User: How does an antibody grip a mostly helical surface where small nonpolar side chains lie among acidic and basic ones? My target is small ribosomal subunit protein bS20 from Thermodesulfobacteriota.

Target sequence: MAYHKSALKRARQSKERRMRNMSSKSMAKTAVKAVVAAVEENKAPEAGEALKKAVSVLQKIAGKKVIHRKKASRKISRLTRRVNKLDSAKAAPAA

Starting antibody Fv: VH: QVQLVQSGAEVKKPGSSVKVSCKASGGIFSLYTISWVRQAPGQGLEWMGGILPIKRTINYAQKFQGRVTITADESTSTAYMELSSLRSEDTAVYYCARGNSMIVRTELEYWGRGTLVTVSS VL: DIQMTQSPSTLSASVGDRVTITCRASEGISNYLAWYQQKPGKAPKLLIYKASTLQSGVPSRFSGSRSGTEFTLTISSLQPDDFATYYCQQYSSTPLTFGGGTKVEIK

Here is the predicted structure of the unmutated complex.
């Protein structure tokens, strides 16, 4: 009885944690895609806004140990470098 | 909520340097650029440069390249602007302002009250 | 560098007047333009960004528009609190540059 109840509790908690982790990773993926899209469209101000959101999401999920801190740090660094390169470039004329 | 507190007014001699501080509170310091903007008495606004604290990525206006140093300290949520080789033409109110983005090419949403720097013999 | 030519430099108006201030960019800046209000002894205050988006807490009598490289700030009915100096600022490229300012004075 006690062993059975403990196993059921562990199974429920593992499933709930997995679902939260998948949701967090999906939010991070969406935020990263928004940065890349804005950079590819040469929209520096929009890329800056998207980068802020992506960094916030990546730092949050690394703090929750959904992803490793080094993985979050590398992705943040790469995204920031791309956006800062765009920030240094002269803006394209309005279409 | 977001508040930028600048160091006090300074009087300087020509040829010297000044370092103005800007302490940010009420937000995430590392995720927003800090720009420095000055205003000479009775004159308009002039952007000097900006910094993204998380990467210490700095952009200077070419006019100030070589005389201005912009830094940030994440542990104290404080940005600094140092202007060297001061001249009388550098007499101005120096503002720090927080951009609404992780890049310097953005609108300036929050401003410090300004720091008057007077350069006179 | 992108030059912002702001006009007029000084404008005399009465409470209730419709006030129009313009800025012209020396090259294309898309909608990357902000408007600021500054009162004597105070820091500038953001009014409008992205040429036409009203900043939170700014009265709806303020509006911004764009036509090509020409940008307009309009105050539909001037109030006593609106006597100040107004600046445009482009954020399309570095260095960020401001217009020369428009001082709105009581007539």
């Amino acid at each position: 009885m006690a062993y059975h109840k403990s196993a059921l509790k562990r199974a429920r908690q593992s499933k709930e944690r997995r679902m939260r982790n998948m949701s967090s990773k999906s939010m991070a993926k969406t935020a990263v895609k928004a940065v890349v899209a804005a950079v590819e469209e040469n929209k520096a101000p929009e890329a800056g806004e998207a980068l802020k959101k992506a960094v916030s999401v990546l730092q949050k999920i690394a703090g929750k140990k959904v992803i490793h801190r080094k993985k979050a740090s590398r992705k943040i660094s790469r995204l920031t470098r791309r956006v800062n390169k765009l920030d240094s470039a002269k803006a394209a004329p309005a279409a | 909520q977001v508040q930028l507190v600048q160091s006090g007014a300074e009087v300087k001699k020509p040829g010297s340097s000044v370092k103005v501080s800007c302490k940010a509170s009420g937000g995430i310091f590392s995720l927003y650029t800090i720009s420095w903007v000055r205003q000479a008495p009775g004159q308009g606004l002039e952007w000097m440069g900006g910094i993204l604290p998380i990467k210490r990525t700095i952009n200077y206006a070419q006019k100030f390249q070589g005389r201005v140093t912009i830094t940030a300290d994440e542990s104290t949520s404080t940005a600094y602007m140092e202007l060297s080789s001061l001249r009388s033409e550098d007499t101005a109110v120096y503002y720090c302002a927080r951009g609404n983005s992780m890049i310097v090419r953005t609108e300036l949403e929050y401003w410090g009250r300004g720091t008057l720097v007077t350069v006179s013999s | 560098d992108i030059q912002m030519t702001q006009s007029p430099s000084t404008l005399s108006a009465s409470v209730g007047d419709r006030v129009t201030i313009t800025c012209r960019a020396s090259e294309g800046i898309s909608n990357y333009l902000a408007w600021y209000q500054q009162k004597p002894g105070k820091a500038p205050k953001l009014l409008i960004y992205k040429a036409s988006t009203l900043q939170s807490g700014v009265p709806s009598r303020f509006s911004g528009s764009r036509s090509g490289t020409e940008f307009t700030l309009t105050i539909s009915s001037l109030q006593p609190d609106d006597f100040a100096t107004y600046y445009c600022q482009q954020y399309s490229s570095t260095p960020l540059t401001f217009g020369g300012g428009t001082k709105v004075e009581i007539k």

Expert: It has to match shape and charge together. All structures and binding effects here are computed estimates awaiting experimental confirmation. H: and L: mark the heavy and light chains, each numbered sequentially, and target residues have no prefix. The parent sequence is the best design so far.

User: L:E27, in CDR-L1, has no stable target contact. Does L:E27L improve affinity?

Expert: No, predicted affinity is about equal. Leucine finds no lasting contact either, so glutamate stays.

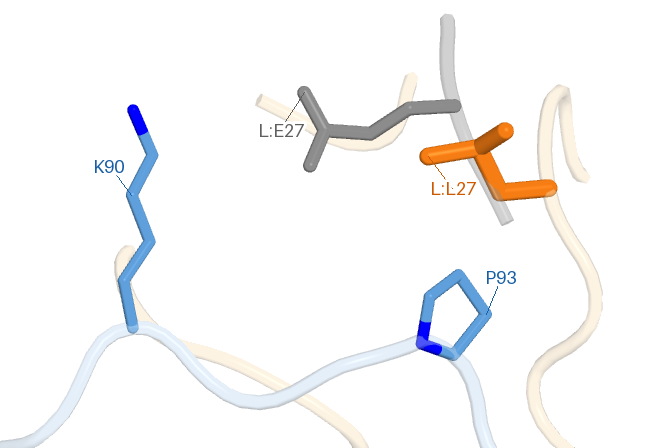
L:E27L is shown with K90 and P93, with the old side chain gray, the new one orange and target residues blue. Each close-up shows one of several predicted models, with close polar atoms joined by dashes; the text follows the consensus of the predictions, so the two can differ.

User: In CDR-H3, H:R105 forms a salt bridge with D87 and hydrogen-bonds to the backbones of L86, D87 and A89. Is H:R105Y beneficial, detrimental or neutral?

Expert: Strongly detrimental, by prediction. No reliable pose emerges, but tyrosine presumably cannot replace arginine's charge and multiple hydrogen-bond donors.

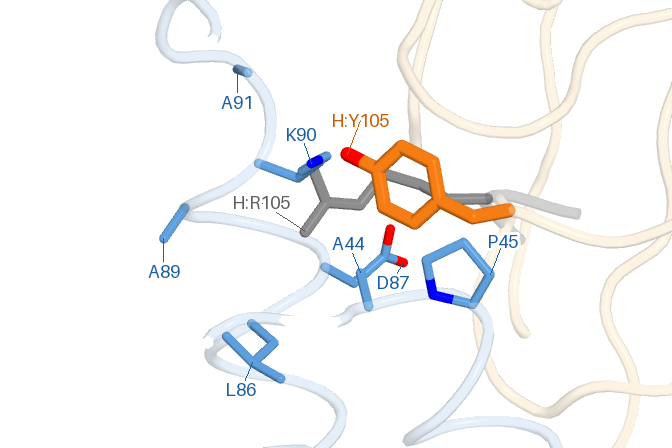
H:R105Y is shown with L86, D87 and A89.

User: H:I103, in the same loop, rests against A44, P45, G48 and D87. Is H:I103Y predicted to bind better?

Expert: No, predicted far worse. Its placement is uncertain, though an aromatic ring may be too bulky so close to the helix.

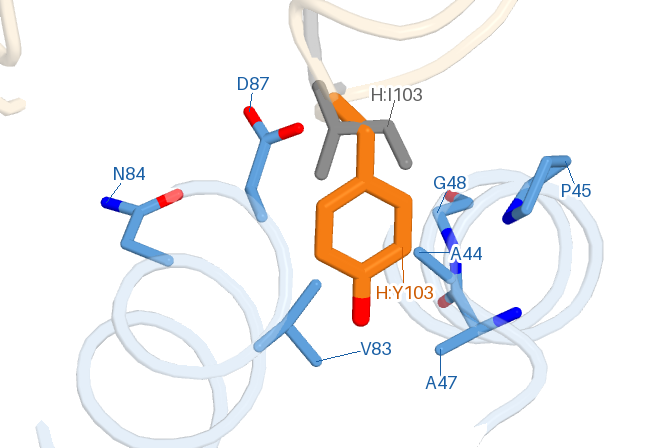
H:I103Y is overlaid on the parent's pose with A44, P45, G48 and D87.

User: Neighbouring H:M102 lies against L51, K52 and V55. Should H:M102Q bind worse than the parent sequence?

Expert: Yes, it is predicted to. There is no dependable pose, but a polar amide probably suits this largely nonpolar patch less than methionine does.

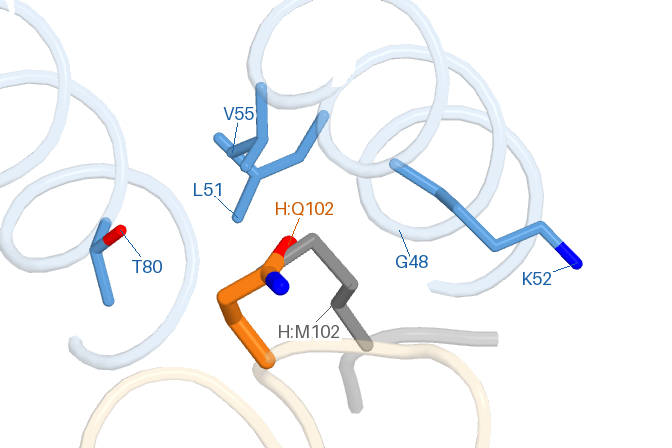
H:M102Q is shown with L51, K52 and V55.

User: The H:V104 backbone hydrogen-bonds to D87, while L:Y32 in CDR-L1 touches P45 and hydrogen-bonds to E46. Does H:V104I with L:Y32F make a stronger or weaker binder?

Expert: A weaker one in the prediction, with no settled pose. Losing the tyrosine hydroxyl could matter, but this trial cannot separate the substitutions.

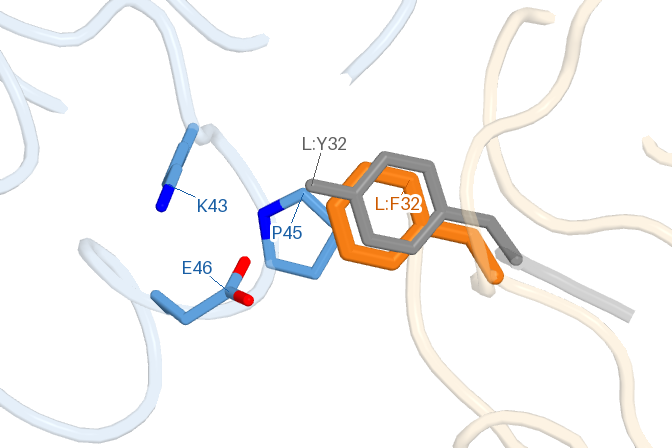
L:Y32F is shown with K43, P45 and E46.

User: H:E107, in CDR-H3, sits near the similarly charged E49. What does H:E107Y do to binding?

Expert: It strengthens predicted binding and joins the parent sequence. Tyrosine only grazes E49, so relief of repulsion is the likely reason. H:S101 now leans on E49 and H:M102 gains a backbone hydrogen bond with G48, although in CDR-H2, H:K55 and H:T57 lose their bonds to S77 and N84.

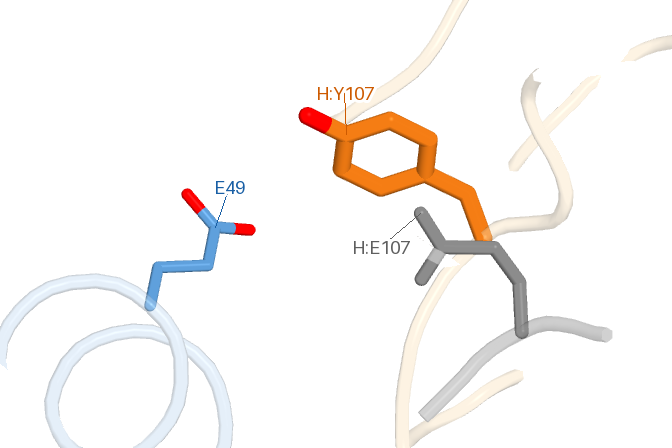
H:E107Y is shown with E49.

User: H:I103 now touches A44, G48 and D87. Does H:I103V give better affinity?

Expert: Yes, much better predicted affinity, and it is carried forward. Valine keeps G48 and D87, and the CDR-H2 hydrogen bonds return, while H:S101 loses its packing against E49. Valine may let the loop sit more comfortably.

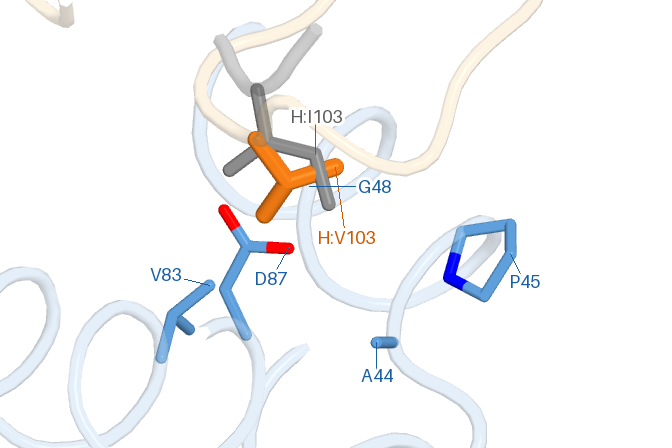
H:I103V is shown with A44, G48 and D87.

User: H:M102 still covers L51, K52 and V55, and L:Y32 meets P45 and E46. How would you label H:M102Q with L:Y32N?

Expert: Detrimental, as computed. Glutamine keeps only L51 and asparagine only P45. H:N100 gains hydrogen bonds to K52, but those from CDR-H2 disappear. Reduced packing is a plausible cause, though the share due to L:Y32N is unclear.

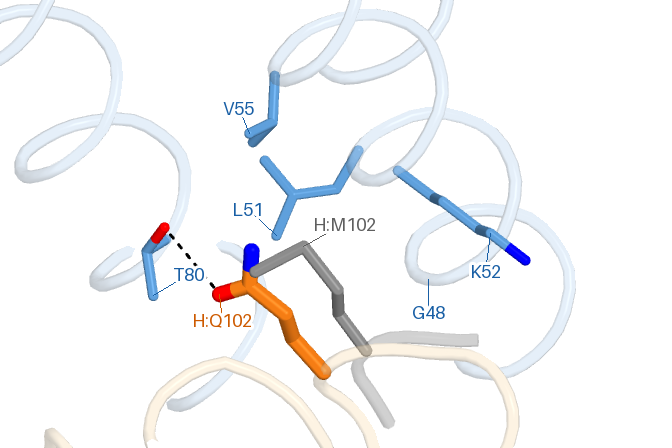
H:M102Q is shown with G48, L51, K52 and V55.

User: H:V104 reaches D87 through its backbone. Is H:V104D predicted to be the better binder?

Expert: No, predicted far worse. No trustworthy pose results, but a carboxylate beside D87 would probably be repelled.

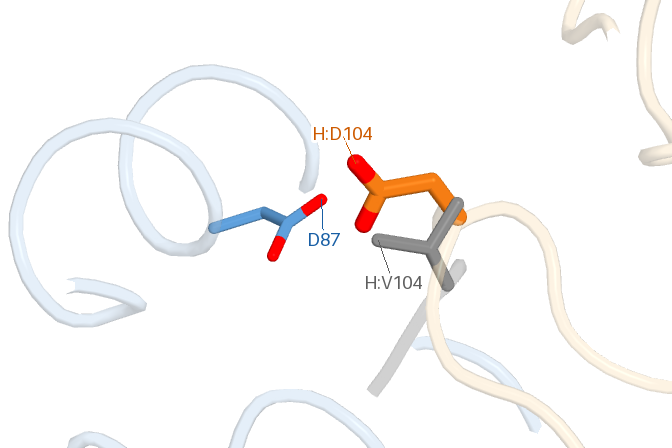
H:V104D is shown with D87.

User: Should H:V104P, at that same backbone contact with D87, bind worse than the parent sequence?

Expert: Yes, modelled binding is worse. Proline touches D87 without the hydrogen bond, probably because it has no backbone NH to donate. The CDR-H2 bonds also go, although H:Y32 in CDR-H1 gains one to K52.

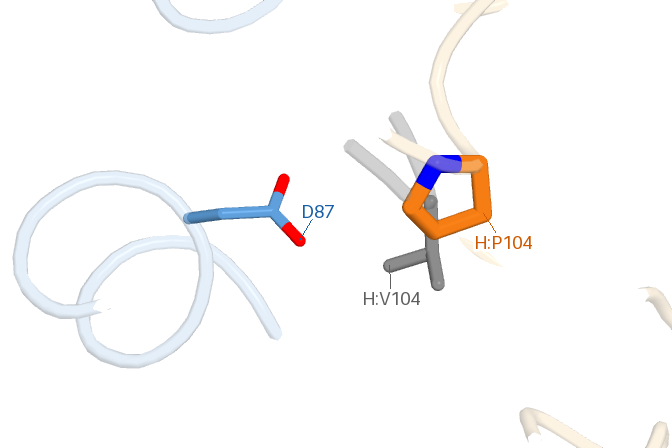
H:V104P is shown with D87.

User: L:G28, in CDR-L1, makes no persistent contact. Is L:G28L a stronger binder or a weaker one?

Expert: Neither; it is predicted to bind equivalently. Leucine also fails to engage the target, and glycine stays.

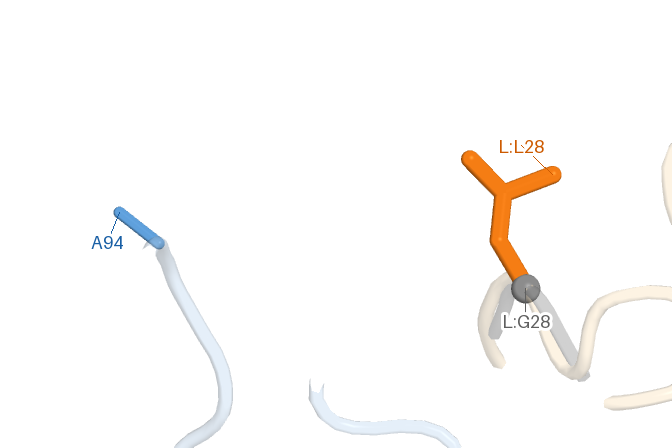
L:G28L is shown with A94.

User: H:M102 contacts L51, K52 and V55, and H:V103 contacts G48 and D87. What does H:M102K with H:V103L do?

Expert: It greatly weakens predicted binding and leaves the pose unresolved. Burying lysine's charge beside K52 could be costly, but this trial alone cannot assign blame.

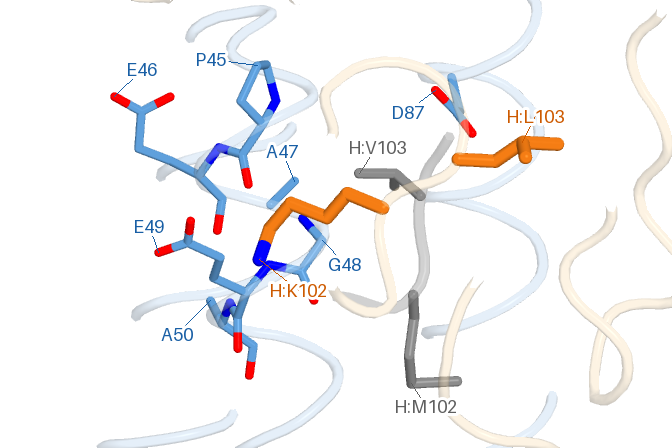
H:M102K and H:V103L are overlaid on the parent's pose with G48, E49 and D87.

User: Does H:V103L alone, replacing the valine against G48 and D87, improve affinity?

Expert: No, computed affinity is about equal, so valine stays. Leucine adds A44 and V83, while hydrogen bonds are gained at K52 and G48 and lost at S77 and N84. This tolerance points to lysine as the problem in the previous pair. Since leucine is as large as isoleucine, size alone cannot explain valine's earlier gain.

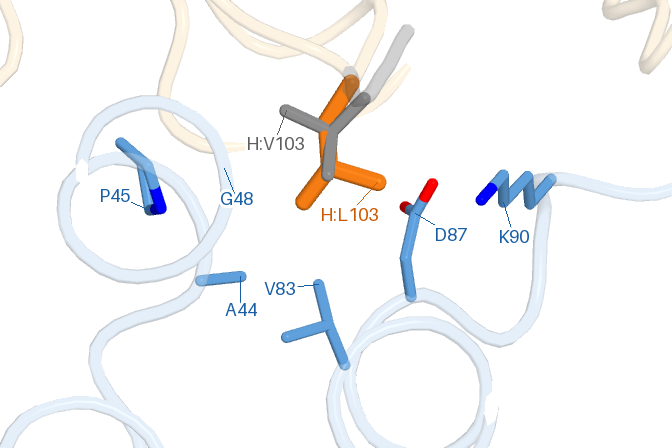
H:V103L is shown with A44, G48, V83 and D87.

User: At that same contact with G48 and D87, is H:V103F beneficial, detrimental or neutral?

Expert: Strongly detrimental in the prediction, with no credible pose. Together with the tyrosine result, this suggests that the ring itself fits poorly.

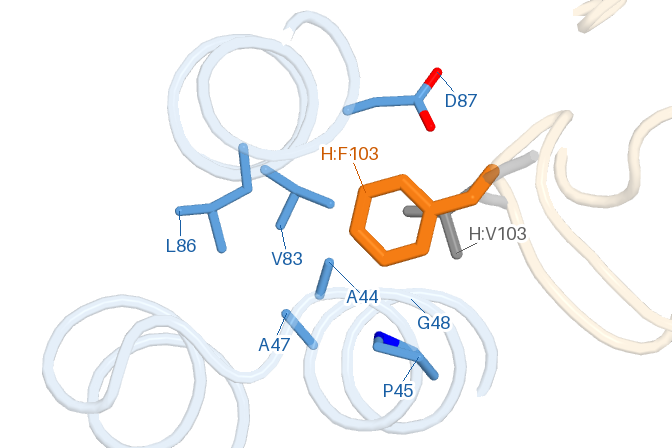
H:V103F is shown with A44, G48, V83 and D87.

User: H:K55 hydrogen-bonds to S77 and touches T80, while H:S101 in CDR-H3 bonds to the E49 backbone. Is H:K55R with H:S101G predicted to bind better?

Expert: Yes, predicted better, and both are kept. Arginine retains T80 but loses S77 and approaches the positive R81, while glycine just brushes G48 and K52. H:L31 in CDR-H1 gains contact with K52, and H:R105 loses its salt bridge and a hydrogen bond to D87. These contacts do not explain the gain, and neither substitution can be credited alone.

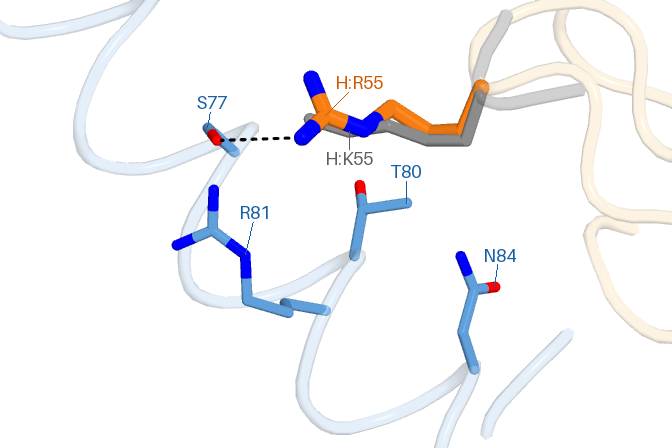
H:K55R is shown with S77, T80, R81 and N84.

User: Which design comes out best overall?

Expert: The one carrying H:K55R, H:S101G, H:I103V and H:E107Y. It is predicted to bind far better than the start, with a confidently modelled interface.

Its sequence: VH: QVQLVQSGAEVKKPGSSVKVSCKASGGIFSLYTISWVRQAPGQGLEWMGGILPIRRTINYAQKFQGRVTITADESTSTAYMELSSLRSEDTAVYYCARGNGMVVRTYLEYWGRGTLVTVSS VL: DIQMTQSPSTLSASVGDRVTITCRASEGISNYLAWYQQKPGKAPKLLIYKASTLQSGVPSRFSGSRSGTEFTLTISSLQPDDFATYYCQQYSSTPLTFGGGTKVEIK

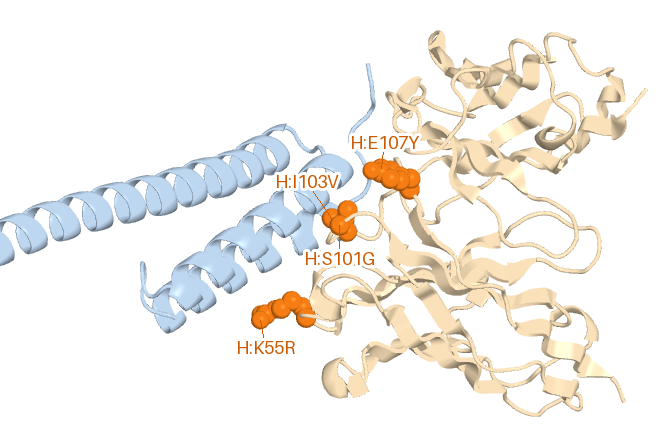
The whole final complex shows the target pale blue, the binder pale orange and the changed side chains as orange spheres.

User: What does this target want from a binder?

Expert: The predictions favor an interface centred on CDR-H3. That means methionine at H:102 against L51, K52 and V55, valine or leucine at H:103 against G48, a backbone at H:104 able to bond to D87, and arginine at H:105 reaching the L86 and A89 backbones. Uncharged tyrosine is preferred to glutamate at H:107. Around this core, H:L31 and H:Y32 meet K52, H:T57 bonds to N84, and L:Y32 and L:Y91 cover P45.

They disfavor polar or charged replacements at H:102, aromatic rings at H:103, proline at H:104, tyrosine at H:105, and acidic side chains facing E49 or D87.